The target was an ANTAR domain-containing protein from Nocardia, possibly a single domain of it: MYVCDWSITSALVDEFAERLPDREETDWRVSWLPGRLVTRAQAIAAMELVEMLYDRSVTDTDTVQATIAATAAQLGIRPIDVAVALSSRHPNP

The starting minibinder had the sequence: SSEEEYRKIMLIMAKNAGELLKIIEKEKKKDPAKAAKELIKFFEKKLGKNSPFAKQLRAMFKEQKEKEDIEHLLTFLKKRVKSAVEEIKAQ

Here is the predicted structure of the unmutated complex.
Amino acid sequence: MYVCDWSITSALVDEFAERLPDREETDWRVSWLPGRLVTRAQAIAAMELVEMLYDRSVTDTDTVQATIAATAAQLGIRPIDVAVALSSRHPNP
Amino acid sequence: SSEEEYRKIMLIMAKNAGELLKIIEKEKKKDPAKAAKELIKFFEKKLGKNSPFAKQLRAMFKEQKEKEDIEHLLTFLKKRVKSAVEEIKAQ
Repeated sequence: MYVCDWSITSALVDEFAERLPDREETDWRVSWLPGRLVTRAQAIAAMELVEMLYDRSVTDTDTVQATIAATAAQLGIRPIDVAVALSSRHPNP
Repeated sequence: SSEEEYRKIMLIMAKNAGELLKIIEKEKKKDPAKAAKELIKFFEKKLGKNSPFAKQLRAMFKEQKEKEDIEHLLTFLKKRVKSAVEEIKAQ
């Protein structure tokens, strides 16, 4: 995951986060959370979530599942809400 | 007004996606600094030099010291342009 002052991108997924321009308080947007303004910490959390869920080889451990739940809680959503939001974003062939 | 600026940028990216992606794809590996300059000039022309987004683009690229960091920002802009196209199509 590449994190800088302006954007967050991933080599694993096409999702991204971006900082909005010209704000007194820096607000972020996440590509898989449309219509929602989040903090930078929440944008990092959202990008960590999508990367963890992409890498299925590690999602079966209790530690990873606990991390998923805790990270979703930072966004004020449940793990099921994450699954629903991401299921609609499958790229069409 | 922040929402209006966001929507304006989204529409510019969606309307000009072919040109923007061509600038990024052509130069990203060969001369990423050149691609960055072309993108900055593009948005300055569309939005004005004092536009918050144009200022943000200049700041984004000015701070980068490594070719790899510029390439990462170009990858972000590529994804951002493609996302703008998809968002407009969904409306």

All structures and binding outcomes described here were predicted computationally, and none was measured.

In the first step, the binder mutation F76Y gave a stronger predicted bond with the target than the starting design had. In helix 4, phenylalanine had rested against target S7, T9, F16 and E18. Tyrosine lost the T9 contact but added a hydrogen bond to E18, which probably accounted for the gain. This variant became the running best.

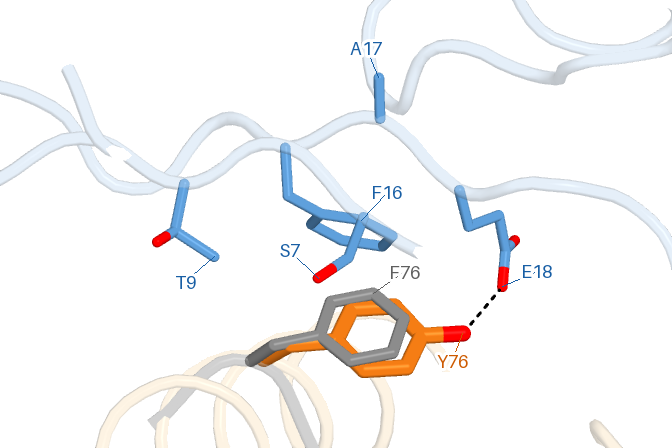
Binder mutation F76Y beside target S7, T9, F16 and E18, with the old side chain in gray, the new one in orange and target residues in blue. Each close-up shows one of several predicted models, with close polar atoms joined by dashes; the discussion ignores those that don't recur across predictions.

Bearing L73P, the binder was predicted to bind less strongly than the running best. Leucine had only grazed target C4, W6 and S7, and proline made no lasting contact. Binder H72 gained contact with target T9, but binder D69 lost its hydrogen bond to target Y2, and binder E63 its packing against target W6. Proline may have distorted helix 4, and leucine was retained.

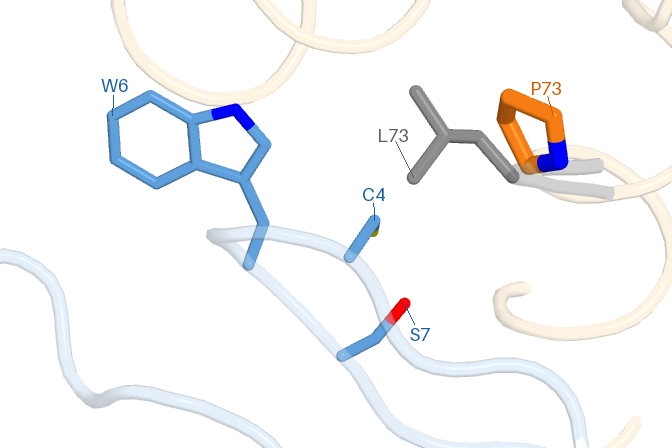
L73P beside target C4, W6 and S7.

For the variant combining D69N and E71K, predicted binding was essentially unchanged. Asparagine preserved the hydrogen bond to target Y2, suggesting that this bond needed no negative charge, while binder position 71 had no stable contact before or after. Neither mutation was kept.

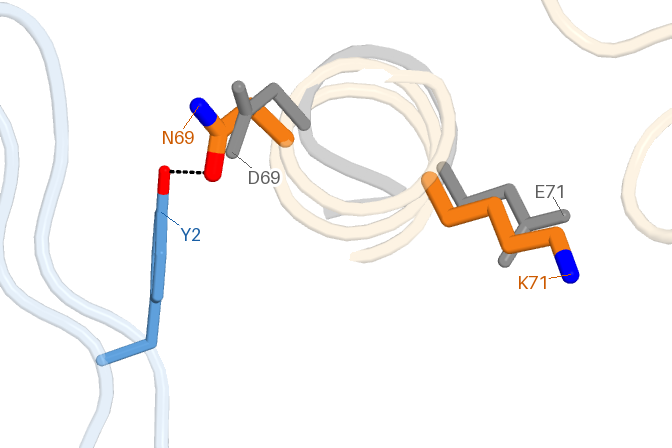
D69N and E71K, shown with target Y2.

The next step paired E38K with F53Y and yielded a binder predicted to be tighter than the running best. Position 38, in helix 2, stayed off the interface. In helix 3, tyrosine settled against target P21, which phenylalanine had only brushed. Aromatic rings pair well with proline, so this contact may have helped, but the mutations were not tested separately. Both were carried forward.

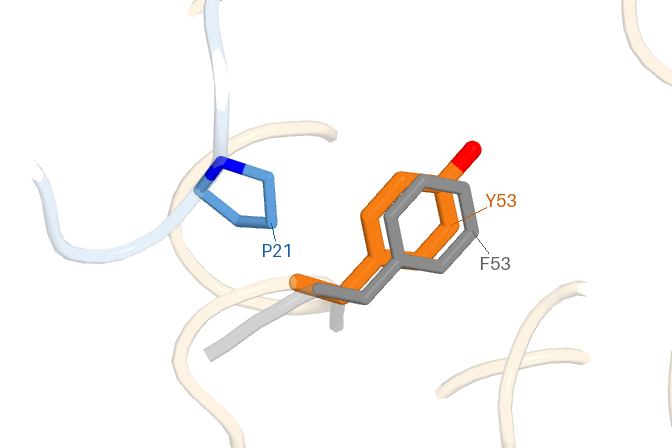
F53Y beside target P21.

With H72I and K79H in place, modelled engagement of the target was far worse. Binder H72 had lain against target Y2, while binder K79 had hydrogen-bonded to the backbone of target S10 and V13 and contacted D14 and F16. Histidine may have lacked the reach of lysine, but the variant could not be placed reliably on the target, and neither mutation could be blamed alone. Both were discarded.

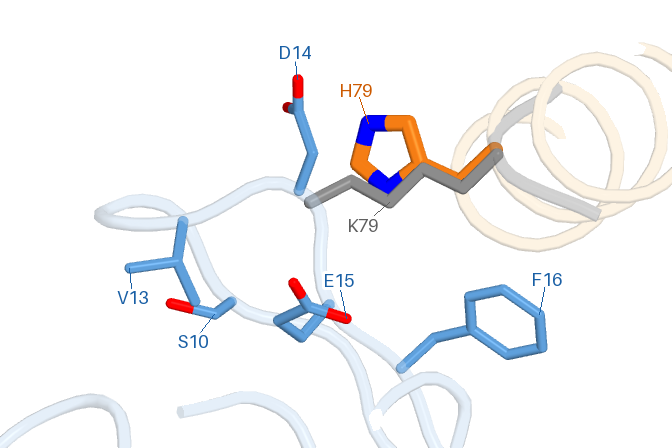
K79H with target S10, V13, D14 and F16.

In the Y76Q variant, the computed association was far weaker than in the running best. Tyrosine had covered target S7, T9, F16 and E18 and hydrogen-bonded to E18, whereas glutamine gave no dependable binding geometry. A flexible polar side chain apparently could not replace the ring, and tyrosine stayed.

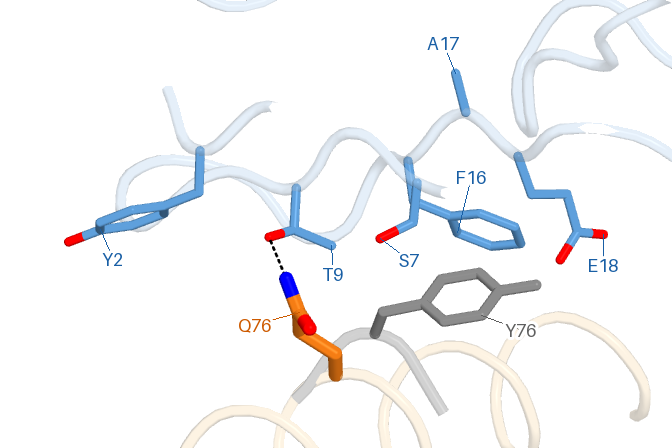
Y76Q with target S7, T9, F16 and E18.

Carrying H72W, the binder was expected to hold the target less firmly. Tryptophan kept the contact with target Y2 and extended to T9 and A11, while binder Q64 and D69 formed new interactions with Y2. These added contacts did not explain the decline, and the mutation was dropped.

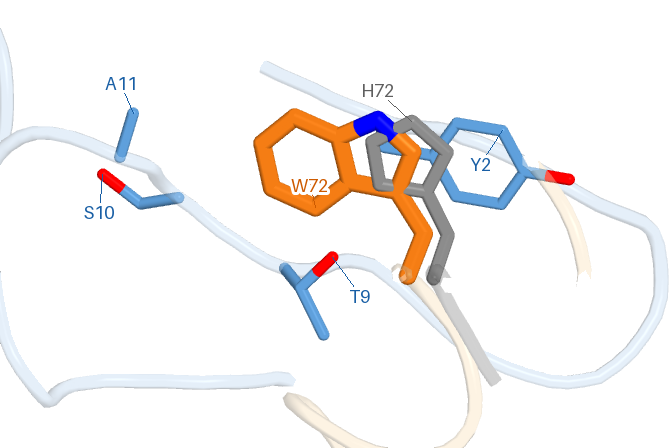
H72W beside target Y2, T9 and A11.

For the Q56M variant, predicted binding improved. Methionine, in helix 3, gave up glutamine's hydrogen bond to the backbone of target R19 but still lay against W6 and P21, and binder P52 gained contact with target P21. A nonpolar side chain plausibly suited these rings better than an amide did. Q56M joined the running best.

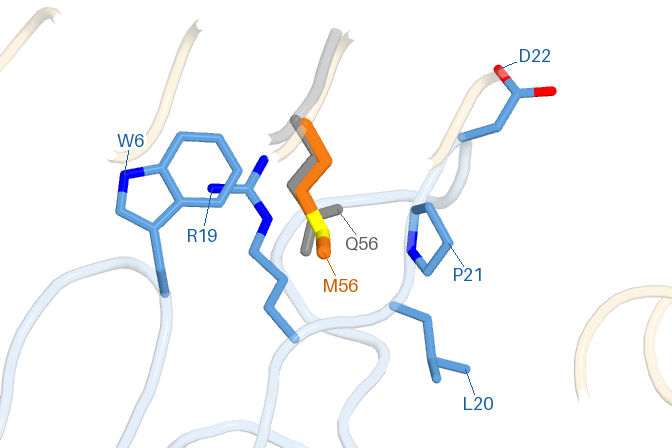
Q56M among target W6, R19 and P21.

The E3H step left predicted affinity on par with the running best. Glutamate, in helix 1, had formed a salt bridge with target R29, whereas histidine made no persistent contact. The bridge therefore seemed to contribute little. The mutation was not adopted.

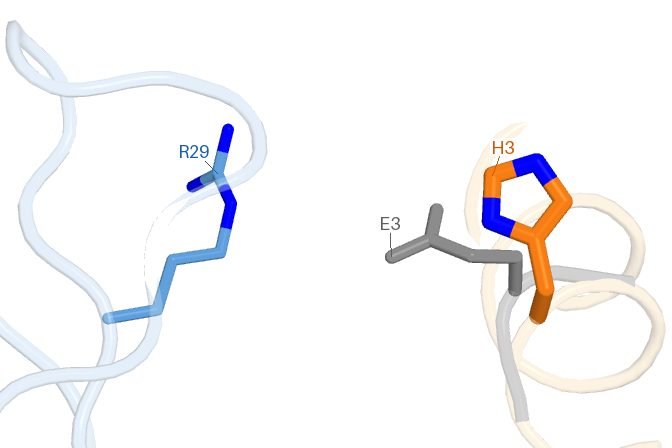
E3H with target R29.

With R80K in place, the target was predicted to be engaged less well. Like arginine, lysine at this helix 4 position contacted target F16 and formed a salt bridge with E18, so the contacts offered no explanation. Arginine's broad, flat guanidinium group may have fitted the site better, and it was retained.

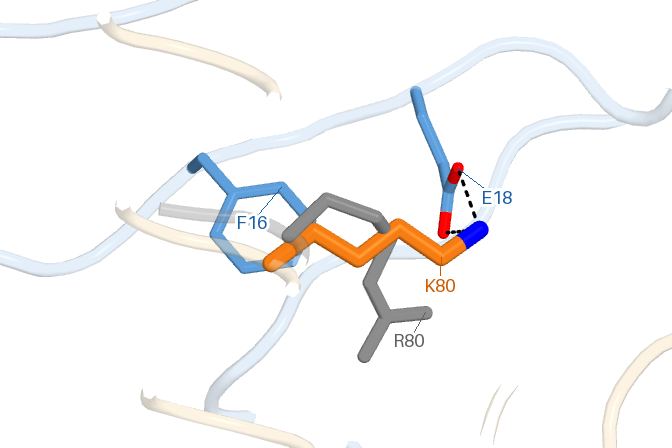
R80K beside target F16 and E18.

In the Y53R variant, the modelled bond with the target was much weaker. Tyrosine had sat against target P21, but arginine only skimmed P21 and E18 and formed no salt bridge. This supported a role for aromatic packing here, and the mutation was rejected.

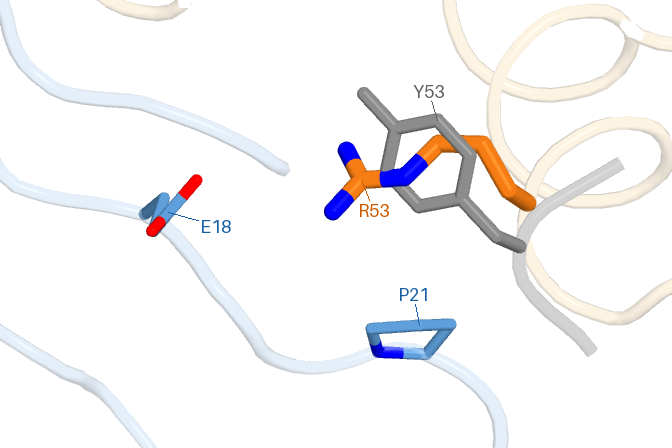
Y53R near target E18 and P21.

Bearing M56F, the binder had about the same predicted binding strength. Phenylalanine kept target W6 and P21 and also reached R19 and L20, while binder P52 lost contact with target P21. The site appeared to accept either hydrophobic side chain, and methionine remained.

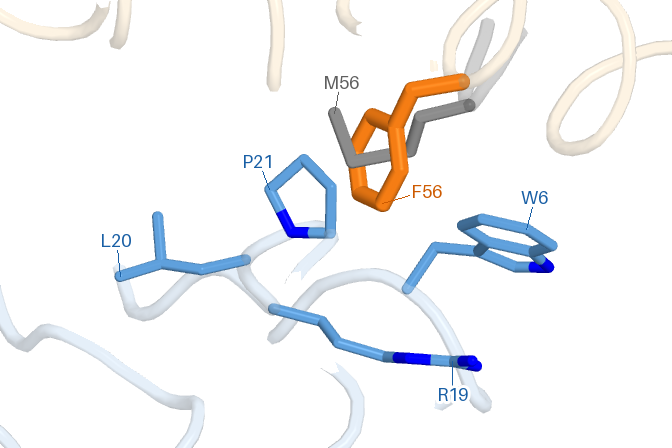
M56F among target W6, R19, L20 and P21.

For the variant combining D69N and I70L, computed binding deteriorated. Asparagine again hydrogen-bonded to target Y2, and neither residue at binder position 70 made stable contact. Binder E63, however, traded its hydrogen bond to target W6 for contacts with C4 and D5. Since D69N had been tolerated in an earlier pair, I70L may have disturbed the binder's own packing, although it was not tested alone. Neither was kept.

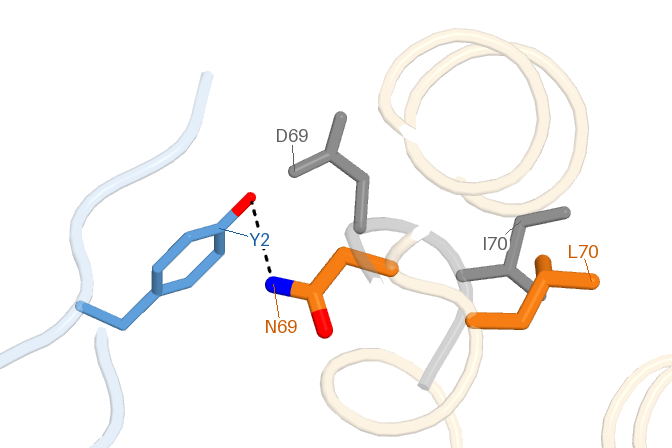
D69N and I70L, shown with target Y2.

Combining Y53W with R80A produced a binder predicted to be far looser than the running best. Tryptophan still met target P21, and binder M56 gained contact with target R19. Alanine kept target F16 but lost both the packing and the salt bridge with E18. That loss was a plausible cause, though the bulkier tryptophan could also have contributed. The pair was discarded.

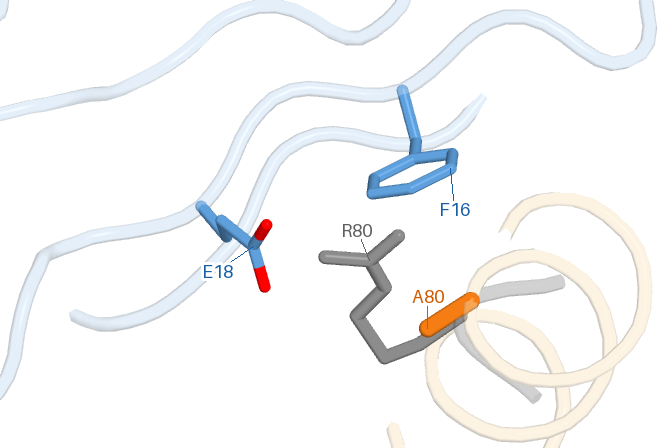
R80A beside target F16 and E18.

With Y6A and M60A in the binder, predicted engagement was much poorer. Binder Y6, in helix 1, had leaned on target R29, a contact that alanine lost. Binder A60, in helix 3, still touched target W6 but offered less nonpolar surface than methionine. Either truncation could have been responsible, and neither was carried forward.

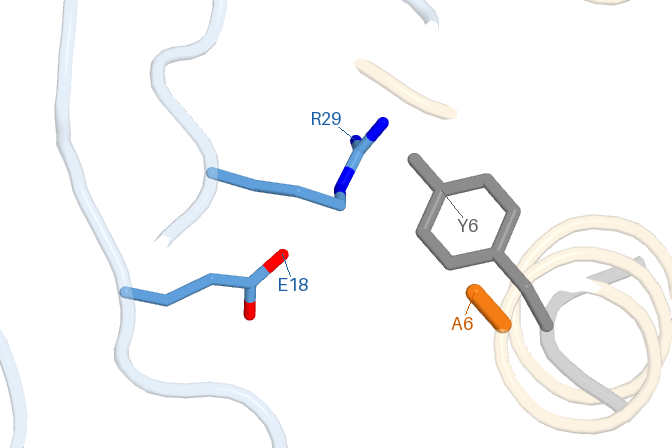
Binder Y6A with target E18 and R29.

When H72W was tried again, now alongside M56, the predicted bond was weaker than in the running best. Tryptophan again extended from target Y2 to T9 and A11. Binder Q64 and D69 gained interactions with target Y2, as did binder T75 with target T9. The wider contact again left the decline unexplained, and histidine stayed.

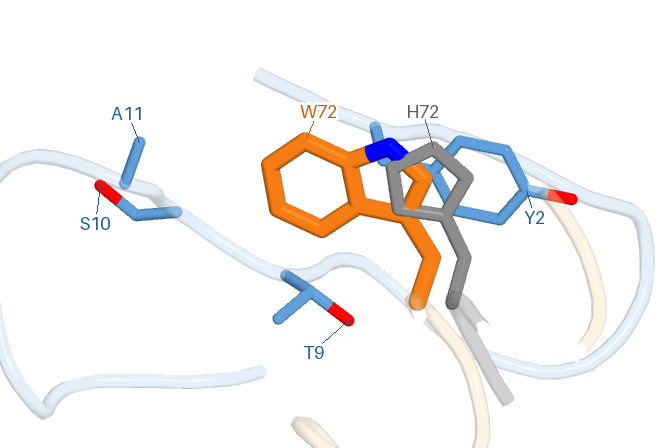
H72W with target Y2, T9, S10 and A11.

Bearing the reversion Y76F, the binder was predicted to bind far less strongly. Phenylalanine picked up target T9 but lost the hydrogen bond to E18, and binder K79 no longer rested on target F16. As in the first step, the tyrosine hydroxyl appeared important, and it was retained.

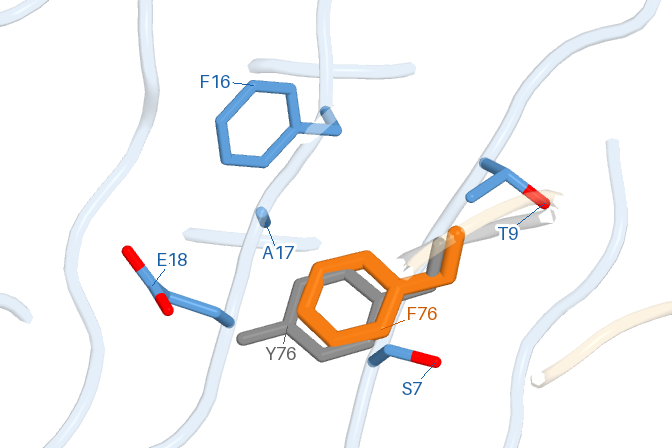
Y76F beside target S7, T9, F16 and E18.

For the Y76H variant, modelled binding deteriorated sharply. Histidine preserved the contacts with target S7, F16 and E18, including the hydrogen bond, and added T9, so lost contacts were not the explanation. The site may have required tyrosine's larger ring and the placement of its hydroxyl together. The mutation was rejected.

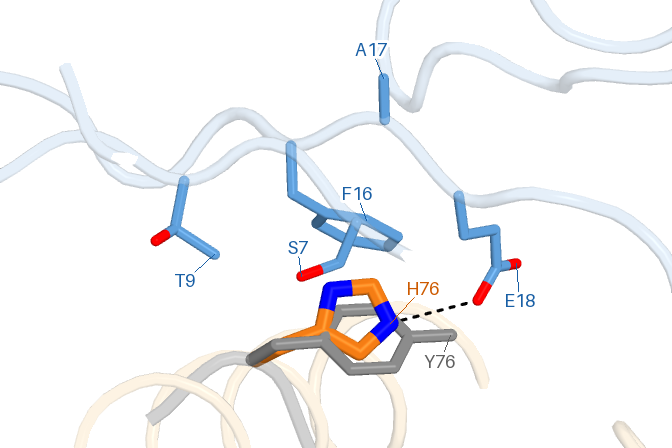
Y76H beside target S7, T9, F16 and E18.

The best design overall carried E38K, F53Y, Q56M and F76Y, had a confidently modelled interface, and was predicted to bind far better than the starting design. Its sequence was: SSEEEYRKIMLIMAKNAGELLKIIEKEKKKDPAKAAKKLIKFFEKKLGKNSPYAKMLRAMFKEQKEKEDIEHLLTYLKKRVKSAVEEIKAQ

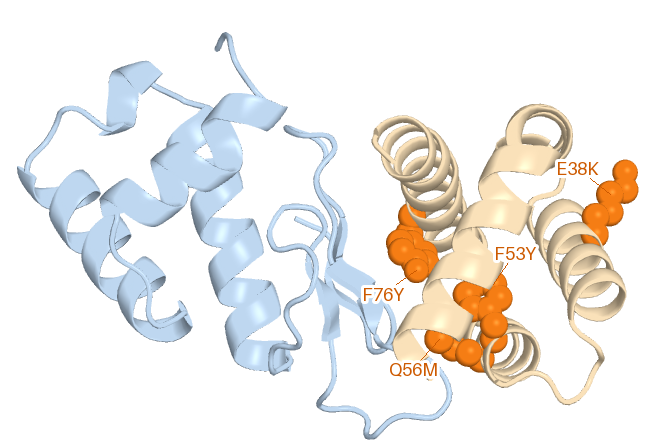
The whole final complex, with the target in pale blue, the binder in pale orange and side chains that differ from the start as orange spheres.

Against this target, the predictions favored an interface carried mainly by binder helices 3 and 4. On helix 4, they favored tyrosine at 76 and arginine at 80, each combining packing against target F16 with a polar interaction with target E18. They also favored keeping binder H72 against target Y2 and binder K79 at the target's S10 and V13 backbone, although K79 was changed only in a pair. On helix 3, they preferred an aromatic residue at 53 against target P21, with tyrosine the best supported, and methionine or phenylalanine at 56 against target W6 and P21. Binder Y6 and M60, facing target R29 and W6 respectively, were better left intact than shortened together.

The predictions disfavored proline at binder position 73, tryptophan at 72, arginine at 53, lysine at 80 and every tested replacement of Y76. Binder E3's salt bridge appeared dispensable, and extra contacts alone did not ensure better predicted binding. The favored binder set nonpolar surface against the target's W6 and P21 and offered well-placed hydrogen-bond donors to its E18.